# Antibody variants against an EthD family reductase

The target is an EthD family reductase from an Alphaproteobacteria bacterium: MTHAFVVQLHIPAEHEAEFNRVYDTEHFPMLSKVPGVRSAARYRLEHSTVPGMQRYLTIYELDSPDVMKSAAWEKAGAYGDWATNIRPLLTSRHHSVFERIA

The starting antibody Fv, with heavy (HC) and light (LC) chains each numbered sequentially: VH: QVQLQQSGPRLVRPSQTLSLTCAISGDSSSIGSYSVSWIRQSPSRGLEWLGRTYSSSSGGDDYAVSVKSRITVNPDTSRNQFTLQLNSVTPEDTALYYCARPDLFGDDGNRYFDYWGQGTLVTVSS VL: QSALTQPASVSGSPGQSITISCTGTSSDVDKIILVSWYQQHPDKAPKVLLYEIRRRPSGVSSRFSGSKSGNTASLTISGLQAEDQADYHCSSFNVDLGFVFGGGTKLTVL

Modelled complex:
């Protein structure tokens, strides 16, 4: 049974370029390599019916929710400039886990 | 609502194994794996993280370099308990020992030591 | 020696604001990431005040705020009250060392 880990993020416009650079070159590749991550993709918001929806979405397909509750996941998330330079600048974050049902 | 209740002996002789138990209650919607850490406190060293394990074996373990040759933290998920074992203790292992775990609810990122046990003062002496 | 340096003590009078620093001691290893702050009254377990530098858990007063500049994180307590007299600890995650704590700061309310 697989699961989707859904990450929705918002960052001030003045930090967006560095946010995307660090995400694309460090954070996203490192998390994508964690054992139990089957696939991953990043998206930018085109449209939402929800006012103020976060502009960036990442979806990780996981073998189980336990993948995110592992030392490997935590160490990958701490790699590089993400934790140091980007996470403090995020203004909105939502994390959700969905069980695949079809 | 989440409570961590510690138990174990308060006096241990040098060269023996220190064993402590942390029992977790009050979380009726415990879904998925979570970590439990052991942290000790002494006047000379302050707070010192010793290690953690996850309730699921797939989560792996992390141990502080200073103790990793002597420490094991084991889950017993059927009893919702975690045990610390520290082998070959010396008087320098005398400290107030805590277990701690993160809050599992909310969409906030990295939380580590949100709930703490009451503490167990362990004296290592002959 | 702790990988995170805090002042041993700070003091302030009721109503004042005070700041406690937490500085990594090596630029290669001790980069300040995901800093948390804990308050500890005598004979009590630590209680989390802040996580991820400046985020407050539910139930923590807005008098507690956090910031980071370079390799130094700061806890600011505004409107100082007598019950704020306690020990304060910072912690950080280090990929190589695991979790590390600062040496602690004793706050005295005059």
């Amino acid at each position: 049974m697989t699961h989707a880990f859904v990450v929705q993020l918002h960052i001030p416009a003045e930090h967006e370029a560095e946010f995307n650079r660090v995400y694309d070159t460090e954070h996203f590749p490192m998390l994508s390599k964690v054992p139990g991550v089957r696939s991953a993709a990043r998206y930018r918001l085109e449209h939402s019916t929800v006012p103020g929806m976060q502009r960036y979405l990442t979806i990780y397909e996981l073998d189980s929710p336990d993948v995110m509750k592992s030392a490997a996941w935590e160490k990958a998330g701490a790699y590089g400039d993400w934790a140091t330079n980007i996470r403090p600048l995020l203004t909105s974050r939502h994390h959700s886990v969905f069980e695949r049902i079809a | 609502q989440v409570q961590l209740q510690q138990s174990g002996p308060r006096l241990v002789r040098p060269s023996q194994t220190l064993s402590l138990t942390c029992a977790i209650s009050g979380d009726s919607s415990s879904i998925g794996s979570y970590s439990v850490s052991w942290i000790r406190q002494s006047p000379s060293r302050g707070l010192e993280w010793l290690g953690r394990t996850y309730s699921s074996s797939s989560g792996g373990d992390d141990y502080a370099v200073s103790v990793k040759s002597r420490i094991t933290v084991n889950p017993d998920t059927s009893r919702n308990q975690f045990t610390l074992q520290l082998n070959s203790v010396t008087p320098e292992d005398t400290a107030l020992y805590y277990c701690a775990r993160p809050d599992l609810f909310g969409d906030d990122g990295n939380r580590y030591f949100d709930y703490w046990g009451q503490g167990t003062l362990v004296t290592v002496s002959s | 020696q702790s990988a995170l340096t805090q002042p041993a003590s700070v003091s302030g009078s009721p109503g004042q604001s005070i700041t406690i620093s937490c500085t990594g001691t090596s630029s290669d290893v001790d980069k300040i990431i995901l800093v948390s702050w804990y308050q500890q009254h005598p004979d009590k377990a630590p209680k989390v005040l802040l996580y991820e530098i400046r985020r407050r858990p539910s139930g923590v007063s807005s008098r507690f705020s956090g910031s980071k500049s370079g390799n130094t994180a700061s806890l600011t307590i505004s409107g100082l009250q007598a019950e704020d007299q306690a020990d304060y600890h910072c912690s950080s995650f280090n990929v190589d060392l695991g979790f590390v704590f600062g040496g602690g700061t004793k706050l005295t309310v005059l």

Every structure and binding outcome here is computed, and none has been measured.

## Round 1: HC Ser56 to asparagine

What does asparagine in place of HC Ser56 do in CDR-H2?

Prediction: It ranks worse than the parent sequence, meaning the best design so far. Serine hydrogen-bonds to target Asp66, and the longer amide may not fit that spacing. The variant cannot be placed reliably on the target, so its contacts are unknown.

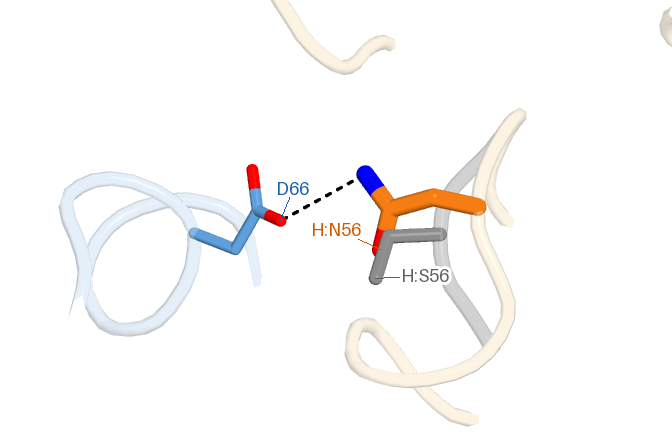
Asparagine (orange) in place of HC Ser56 (gray), with target Asp66 (blue). Each close-up shows one of several predicted models, with close polar atoms joined by dashes; the text goes by what most predictions agree on, which may be fewer bonds.

## Round 2: HC Tyr112 to arginine

How does CDR-H3 respond to arginine in place of HC Tyr112?

Prediction: The swap is predicted to impair binding severely. Tyrosine both hydrogen-bonds to target Glu74 and rests against it. Arginine could in principle pair with that acid, but no dependable complex emerges, suggesting that charge cannot replace the ring's fit.

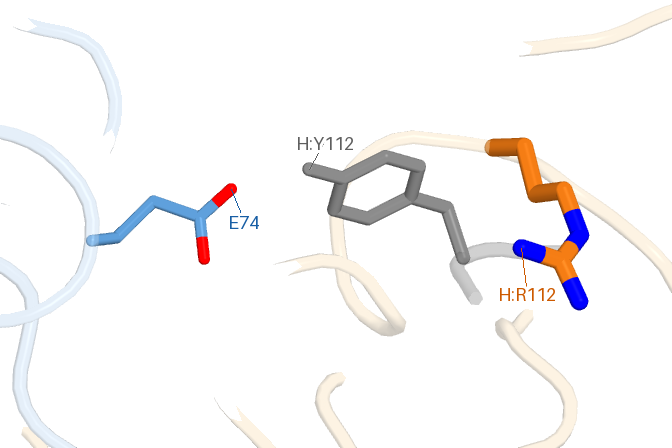
Arginine in place of HC Tyr112, with target Glu74.

## Round 3: HC Arg52 to serine, LC Arg55 to tyrosine

What about serine in place of HC Arg52 (CDR-H2), together with tyrosine in place of LC Arg55 (CDR-L2)?

Prediction: The pair underperforms in silico. HC Arg52 forms a salt bridge with target Glu74, whereas LC Arg55 sits near the like-charged target Arg93. Losing the bridge may outweigh any relief from repulsion, but the new geometry is uncertain and neither swap is tested alone.

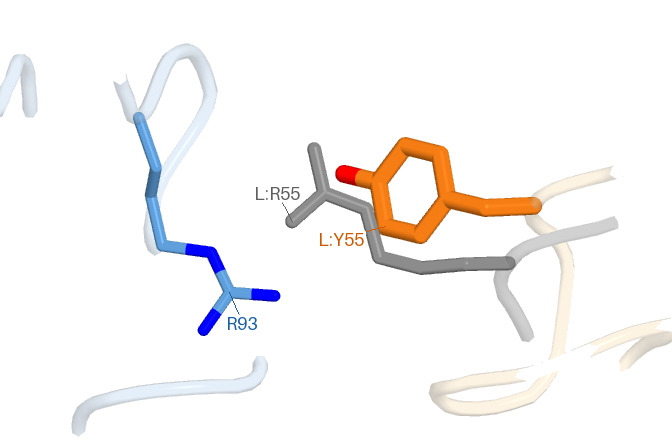
Tyrosine in place of LC Arg55, with target Arg93.

## Round 4: HC Ser58 to phenylalanine, LC Ile53 to leucine

What follows from phenylalanine in place of HC Ser58 (CDR-H2) and leucine in place of LC Ile53 (CDR-L2)?

Prediction: The predicted effect is negative. The serine only grazes target Asp66 and Ser70, and the isoleucine brushes target Pro88. With no trustworthy model of the variant, these light contacts do not explain the loss.

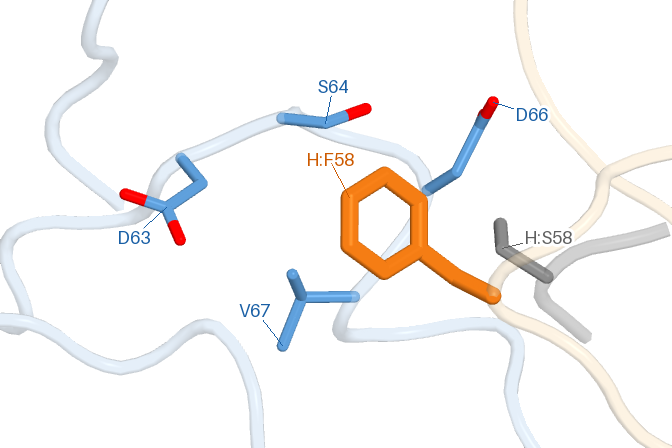
Phenylalanine in place of HC Ser58, with target Asp63, Ser64, Asp66 and Val67.

## Round 5: LC Glu52 to glycine

How does glycine in place of LC Glu52 fare in CDR-L2?

Prediction: It ranks far worse. Glutamate forms salt bridges with target Arg87 and Arg93, and glycine has no side chain to offer either. That lost charge pairing probably explains why the model no longer settles on a binding mode.

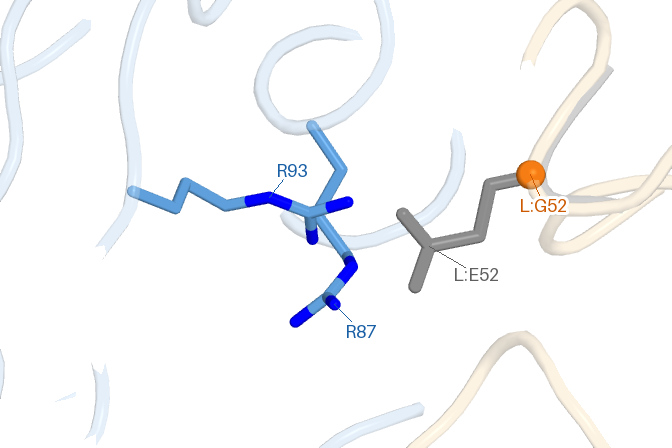
Glycine in place of LC Glu52, laid onto the parent's pose, with target Arg87 and Arg93.

## Round 6: LC Phe99 to methionine

What happens with methionine in place of LC Phe99 in CDR-L3?

Prediction: This variant underperforms in silico. The ring makes only glancing contact with target Glu74, and the variant's placement is unclear. Phenylalanine may support neighboring loops better than a flexible chain, though the contacts cannot show that.

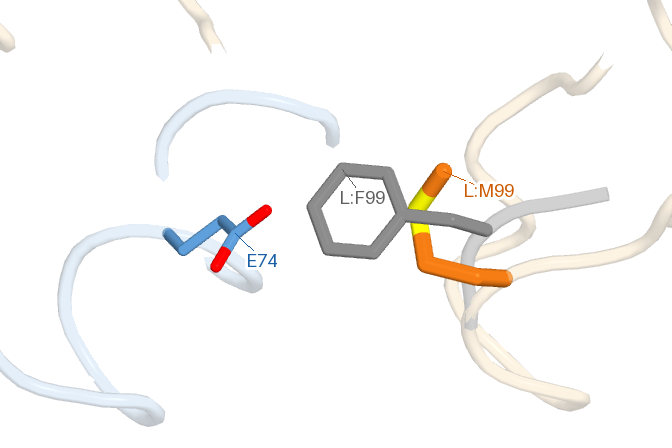
Methionine in place of LC Phe99, with target Glu74.

## Round 7: HC Gly32 to histidine, HC Gly59 to isoleucine

What comes of histidine in place of HC Gly32 (CDR-H1) plus isoleucine in place of HC Gly59 (CDR-H2)?

Prediction: The predicted effect is strongly negative. HC Gly32 skims target Asp66, while HC Gly59 shares a backbone-to-backbone hydrogen bond with target Ala71. A branched side chain could disrupt that close approach, but no reliable structure results and either swap could be responsible.

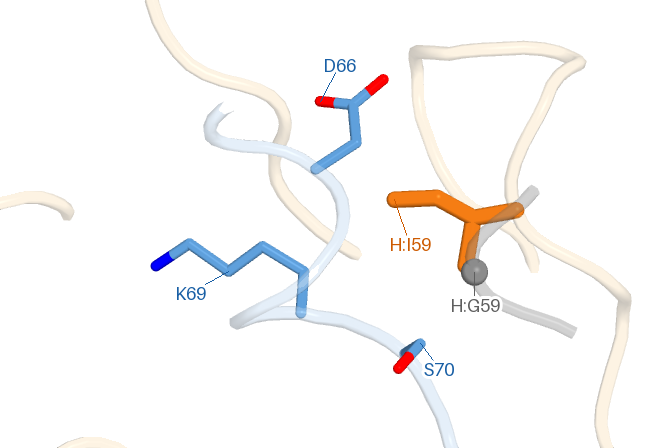
Isoleucine in place of HC Gly59, with target Asp66, Lys69 and Ser70.

## Round 8: HC Tyr54 to leucine

Where does leucine in place of HC Tyr54, in CDR-H2, leave the design?

Prediction: It ranks worse. Tyrosine lies against target Lys69 and Ser70 and hydrogen-bonds to target Glu74. The new contacts are unresolved, but leucine lacks both the flat ring and the hydroxyl, which likely suit this polar patch.

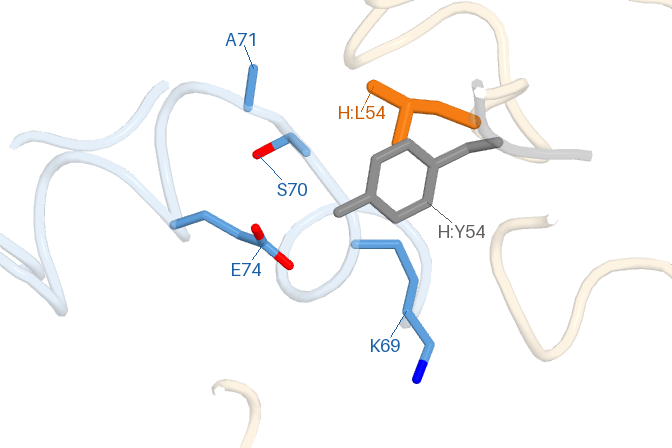
Leucine in place of HC Tyr54, with target Lys69, Ser70, Ala71 and Glu74.

## Round 9: LC Phe93 to proline

What does proline in place of LC Phe93 do in CDR-L3?

Prediction: It underperforms in silico by a wide margin. Phenylalanine presses against Glu74 and Ala78 on a helical stretch of the target. The variant yields no convincing complex, plausibly because that packing is lost, and proline may also distort the loop.

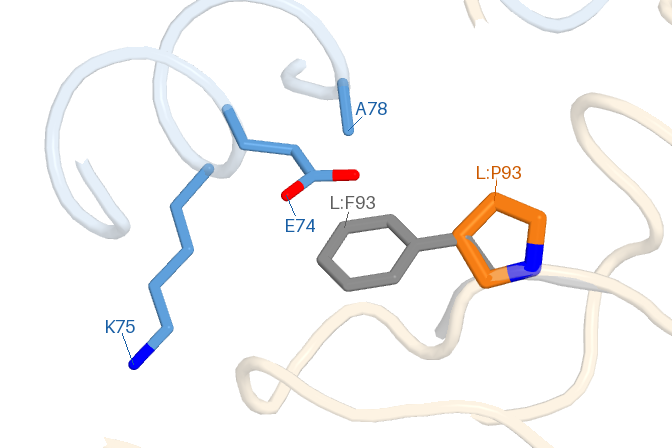
Proline in place of LC Phe93, laid onto the parent's pose, with target Glu74, Lys75 and Ala78.

## Round 10: HC Ser33 to arginine

How does arginine in place of HC Ser33 play out in CDR-H1?

Prediction: It is predicted to impair binding sharply. Serine nestles against target Asp66 and hydrogen-bonds to it through its own backbone. Arginine may be too bulky for that approach despite its complementary charge, although its position remains uncertain.

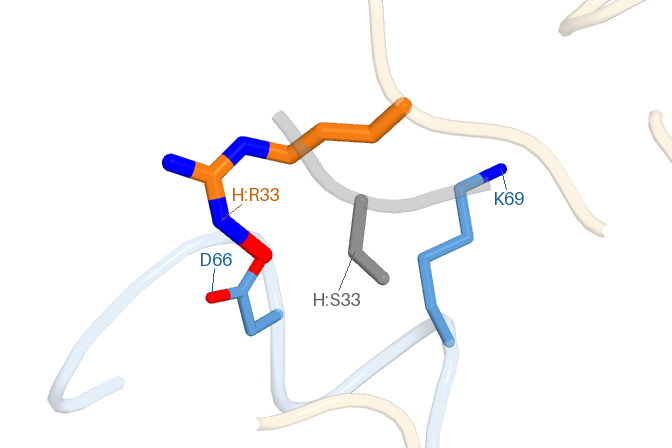
Arginine in place of HC Ser33, with target Asp66 and Lys69.

## Round 11: HC Gly109 to tyrosine

What is the effect of tyrosine in place of HC Gly109 in CDR-H3?

Prediction: The predicted effect is about neutral. Glycine lightly touches target Arg87 and Arg93, and tyrosine just reaches target His27, Trp73, Glu74 and Arg87. The ring seems to find room without gaining a grip, and the swap is not kept.

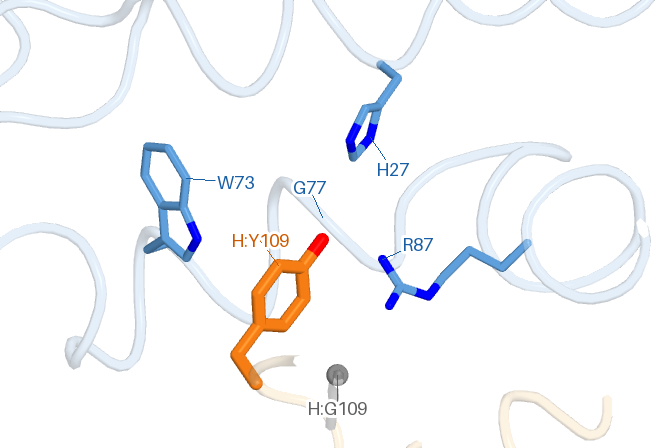
Tyrosine in place of HC Gly109, with the parent laid onto the new pose beside target His27, Trp73, Gly77 and Arg87.

## Round 12: HC Asn110 to valine

Next door, what about valine in place of HC Asn110?

Prediction: It ranks about the same. A hydrogen bond to target Arg87 gives way to a faint contact, while LC Ile33 gains packing against target Ala78. The changes may offset each other, and the starting design remains the parent sequence.

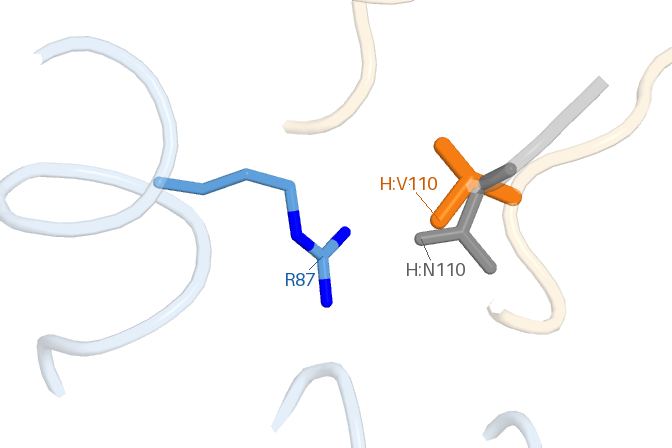
Valine in place of HC Asn110, with target Arg87.

## Round 13: HC Ser56 to threonine

How does CDR-H2 take threonine in place of HC Ser56?

Prediction: The swap is predicted to impair binding. Threonine retains a hydroxyl that could bond to target Asp66, yet the variant has no well-defined placement. Together with the asparagine result, this suggests little room for anything larger than serine.

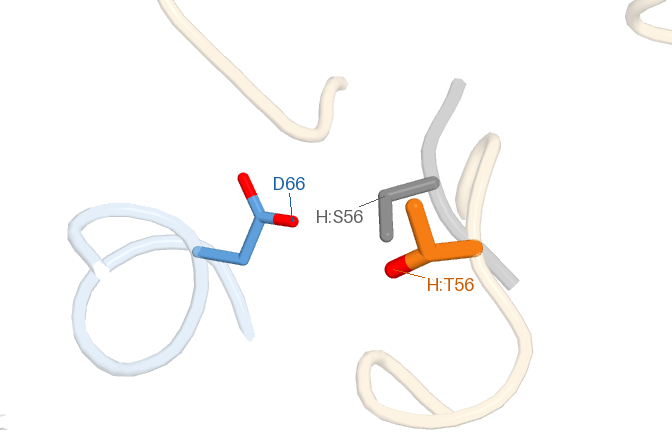
Threonine in place of HC Ser56, with target Asp66.

## Round 14: HC Gly32 to phenylalanine

What happens with phenylalanine in place of HC Gly32 in CDR-H1?

Prediction: It outperforms the parent sequence in silico. Where glycine hardly reaches target Asp66, the ring settles against target Pro65, Met68, Lys69 and Val97. Covering this largely nonpolar patch probably supplies the gain. The position evidently has room for a ring, so round 7 more likely reflects histidine's polarity or the accompanying isoleucine. HC Phe32 joins the parent sequence.

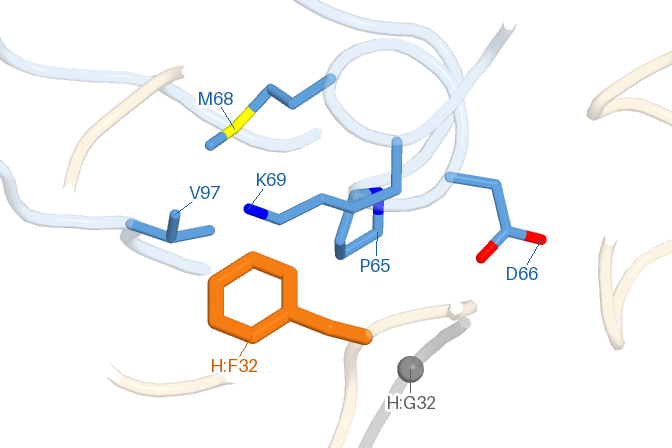
Phenylalanine in place of HC Gly32, with target Pro65, Asp66, Met68, Lys69 and Val97.

## Round 15: HC Arg111 to tyrosine

How does tyrosine in place of HC Arg111 fare in CDR-H3?

Prediction: It ranks far better. Arginine has no consistent contact with the target, whereas tyrosine lies against target Glu74 and Ala78 and hydrogen-bonds to the Glu74 backbone. Neighboring HC Asn110 also gains hydrogen bonds to target Lys69 and, through its own backbone, to target Glu74. The ring and hydroxyl may help seat the whole loop against this helical surface. The swap is carried forward alongside HC Phe32.

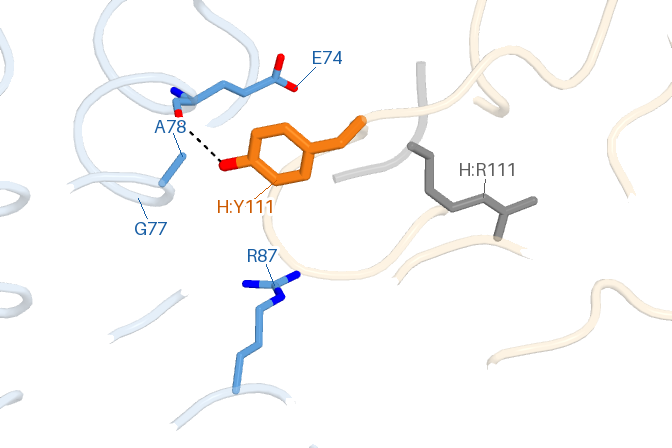
Tyrosine in place of HC Arg111, with target Glu74, Gly77, Ala78 and Arg87.

## Round 16: LC Ile33 to alanine, LC Arg55 to tyrosine

What follows from alanine in place of LC Ile33 (CDR-L1) and tyrosine in place of LC Arg55 (CDR-L2)?

Prediction: Together they are predicted to improve binding. Alanine keeps isoleucine's contacts with target Ala83 and Thr84 but gives up Ala78. Tyrosine removes a positive charge near target Arg93 and only brushes that residue and target Leu90. Framework residue LC Lys68 also gains a hydrogen bond to the backbone of target Thr84.

Reduced repulsion or a closer fit could explain the gain, but neither swap can take sole credit. The same tyrosine belongs to the lower-ranked pair in round 3, so context appears to matter. Both swaps enter the parent sequence.

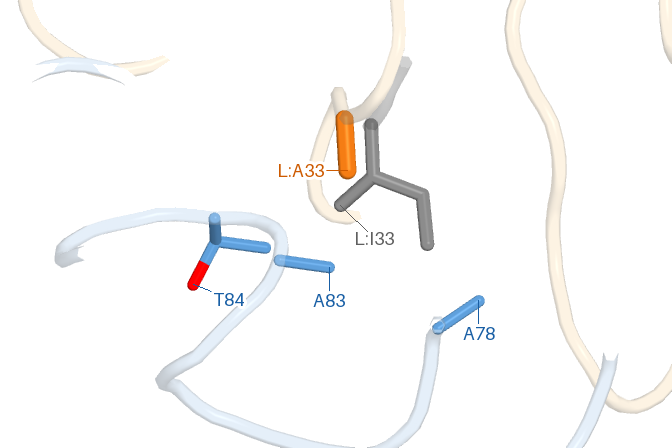
Alanine in place of LC Ile33, with target Ala78, Ala83 and Thr84.

## Round 17: LC Phe93 to glutamate

What does glutamate in place of LC Phe93 do in CDR-L3?

Prediction: The predicted effect is large and negative. In the current parent sequence, the ring rests on target Lys75 and Ala78. Glutamate might pair with the lysine, but no credible bound arrangement appears. As with proline, lost aromatic packing is a likely cause, and phenylalanine stays.

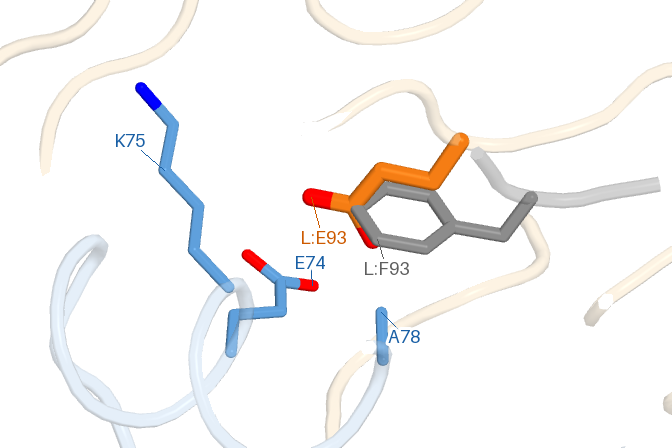
Glutamate in place of LC Phe93, with target Glu74, Lys75 and Ala78.

## The resulting design

The best design carries HC Phe32, HC Tyr111, LC Ala33 and LC Tyr55. It ranks far better than the start, and its interface is predicted with confidence.

Its sequence: VH: QVQLQQSGPRLVRPSQTLSLTCAISGDSSSIFSYSVSWIRQSPSRGLEWLGRTYSSSSGGDDYAVSVKSRITVNPDTSRNQFTLQLNSVTPEDTALYYCARPDLFGDDGNYYFDYWGQGTLVTVSS VL: QSALTQPASVSGSPGQSITISCTGTSSDVDKIALVSWYQQHPDKAPKVLLYEIRYRPSGVSSRFSGSKSGNTASLTISGLQAEDQADYHCSSFNVDLGFVFGGGTKLTVL

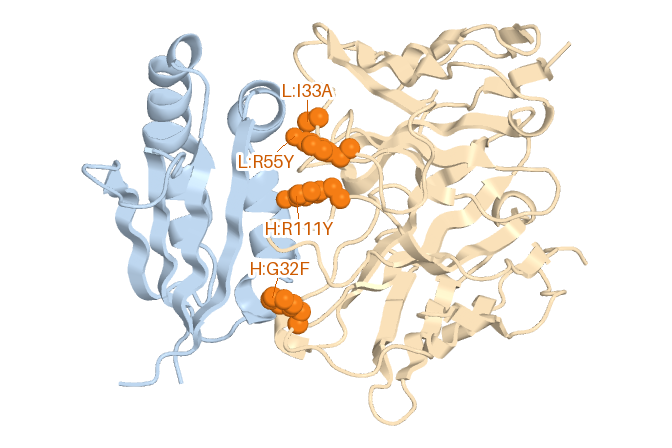
The final complex, with the target in pale blue, the binder in pale orange and side chains that differ from the start as orange spheres.

## What this target wants from a binder

The predictions favor aromatic rings where they can pack firmly: HC Phe32 on the target patch around Pro65, Met68 and Val97, HC Tyr54 along target Lys69 to Ala71, and HC Tyr111 and LC Phe93 around target Ala78. Tyrosine is also preferred to arginine at HC 112 in the starting design, though it is not among the final design's main contacts.

They also favor matched charges. HC Arg52 pairs with target Glu74, HC Asp62 with target Lys75, HC Asp108 with target Arg87, and LC Glu52 with target Arg87 and Arg93. A neutral residue at LC 55 does well in combination with a small one at LC 33.

Where the binder draws close to target Asp66 and Ala71, the models favor small residues: serine at HC 33 and HC 56 and, less certainly, glycine at HC 59. The changes to avoid, by these predictions, are adding bulk at those sites, removing the acid at LC 52, and trading a well-packed ring for a charge simply because an opposite charge lies nearby.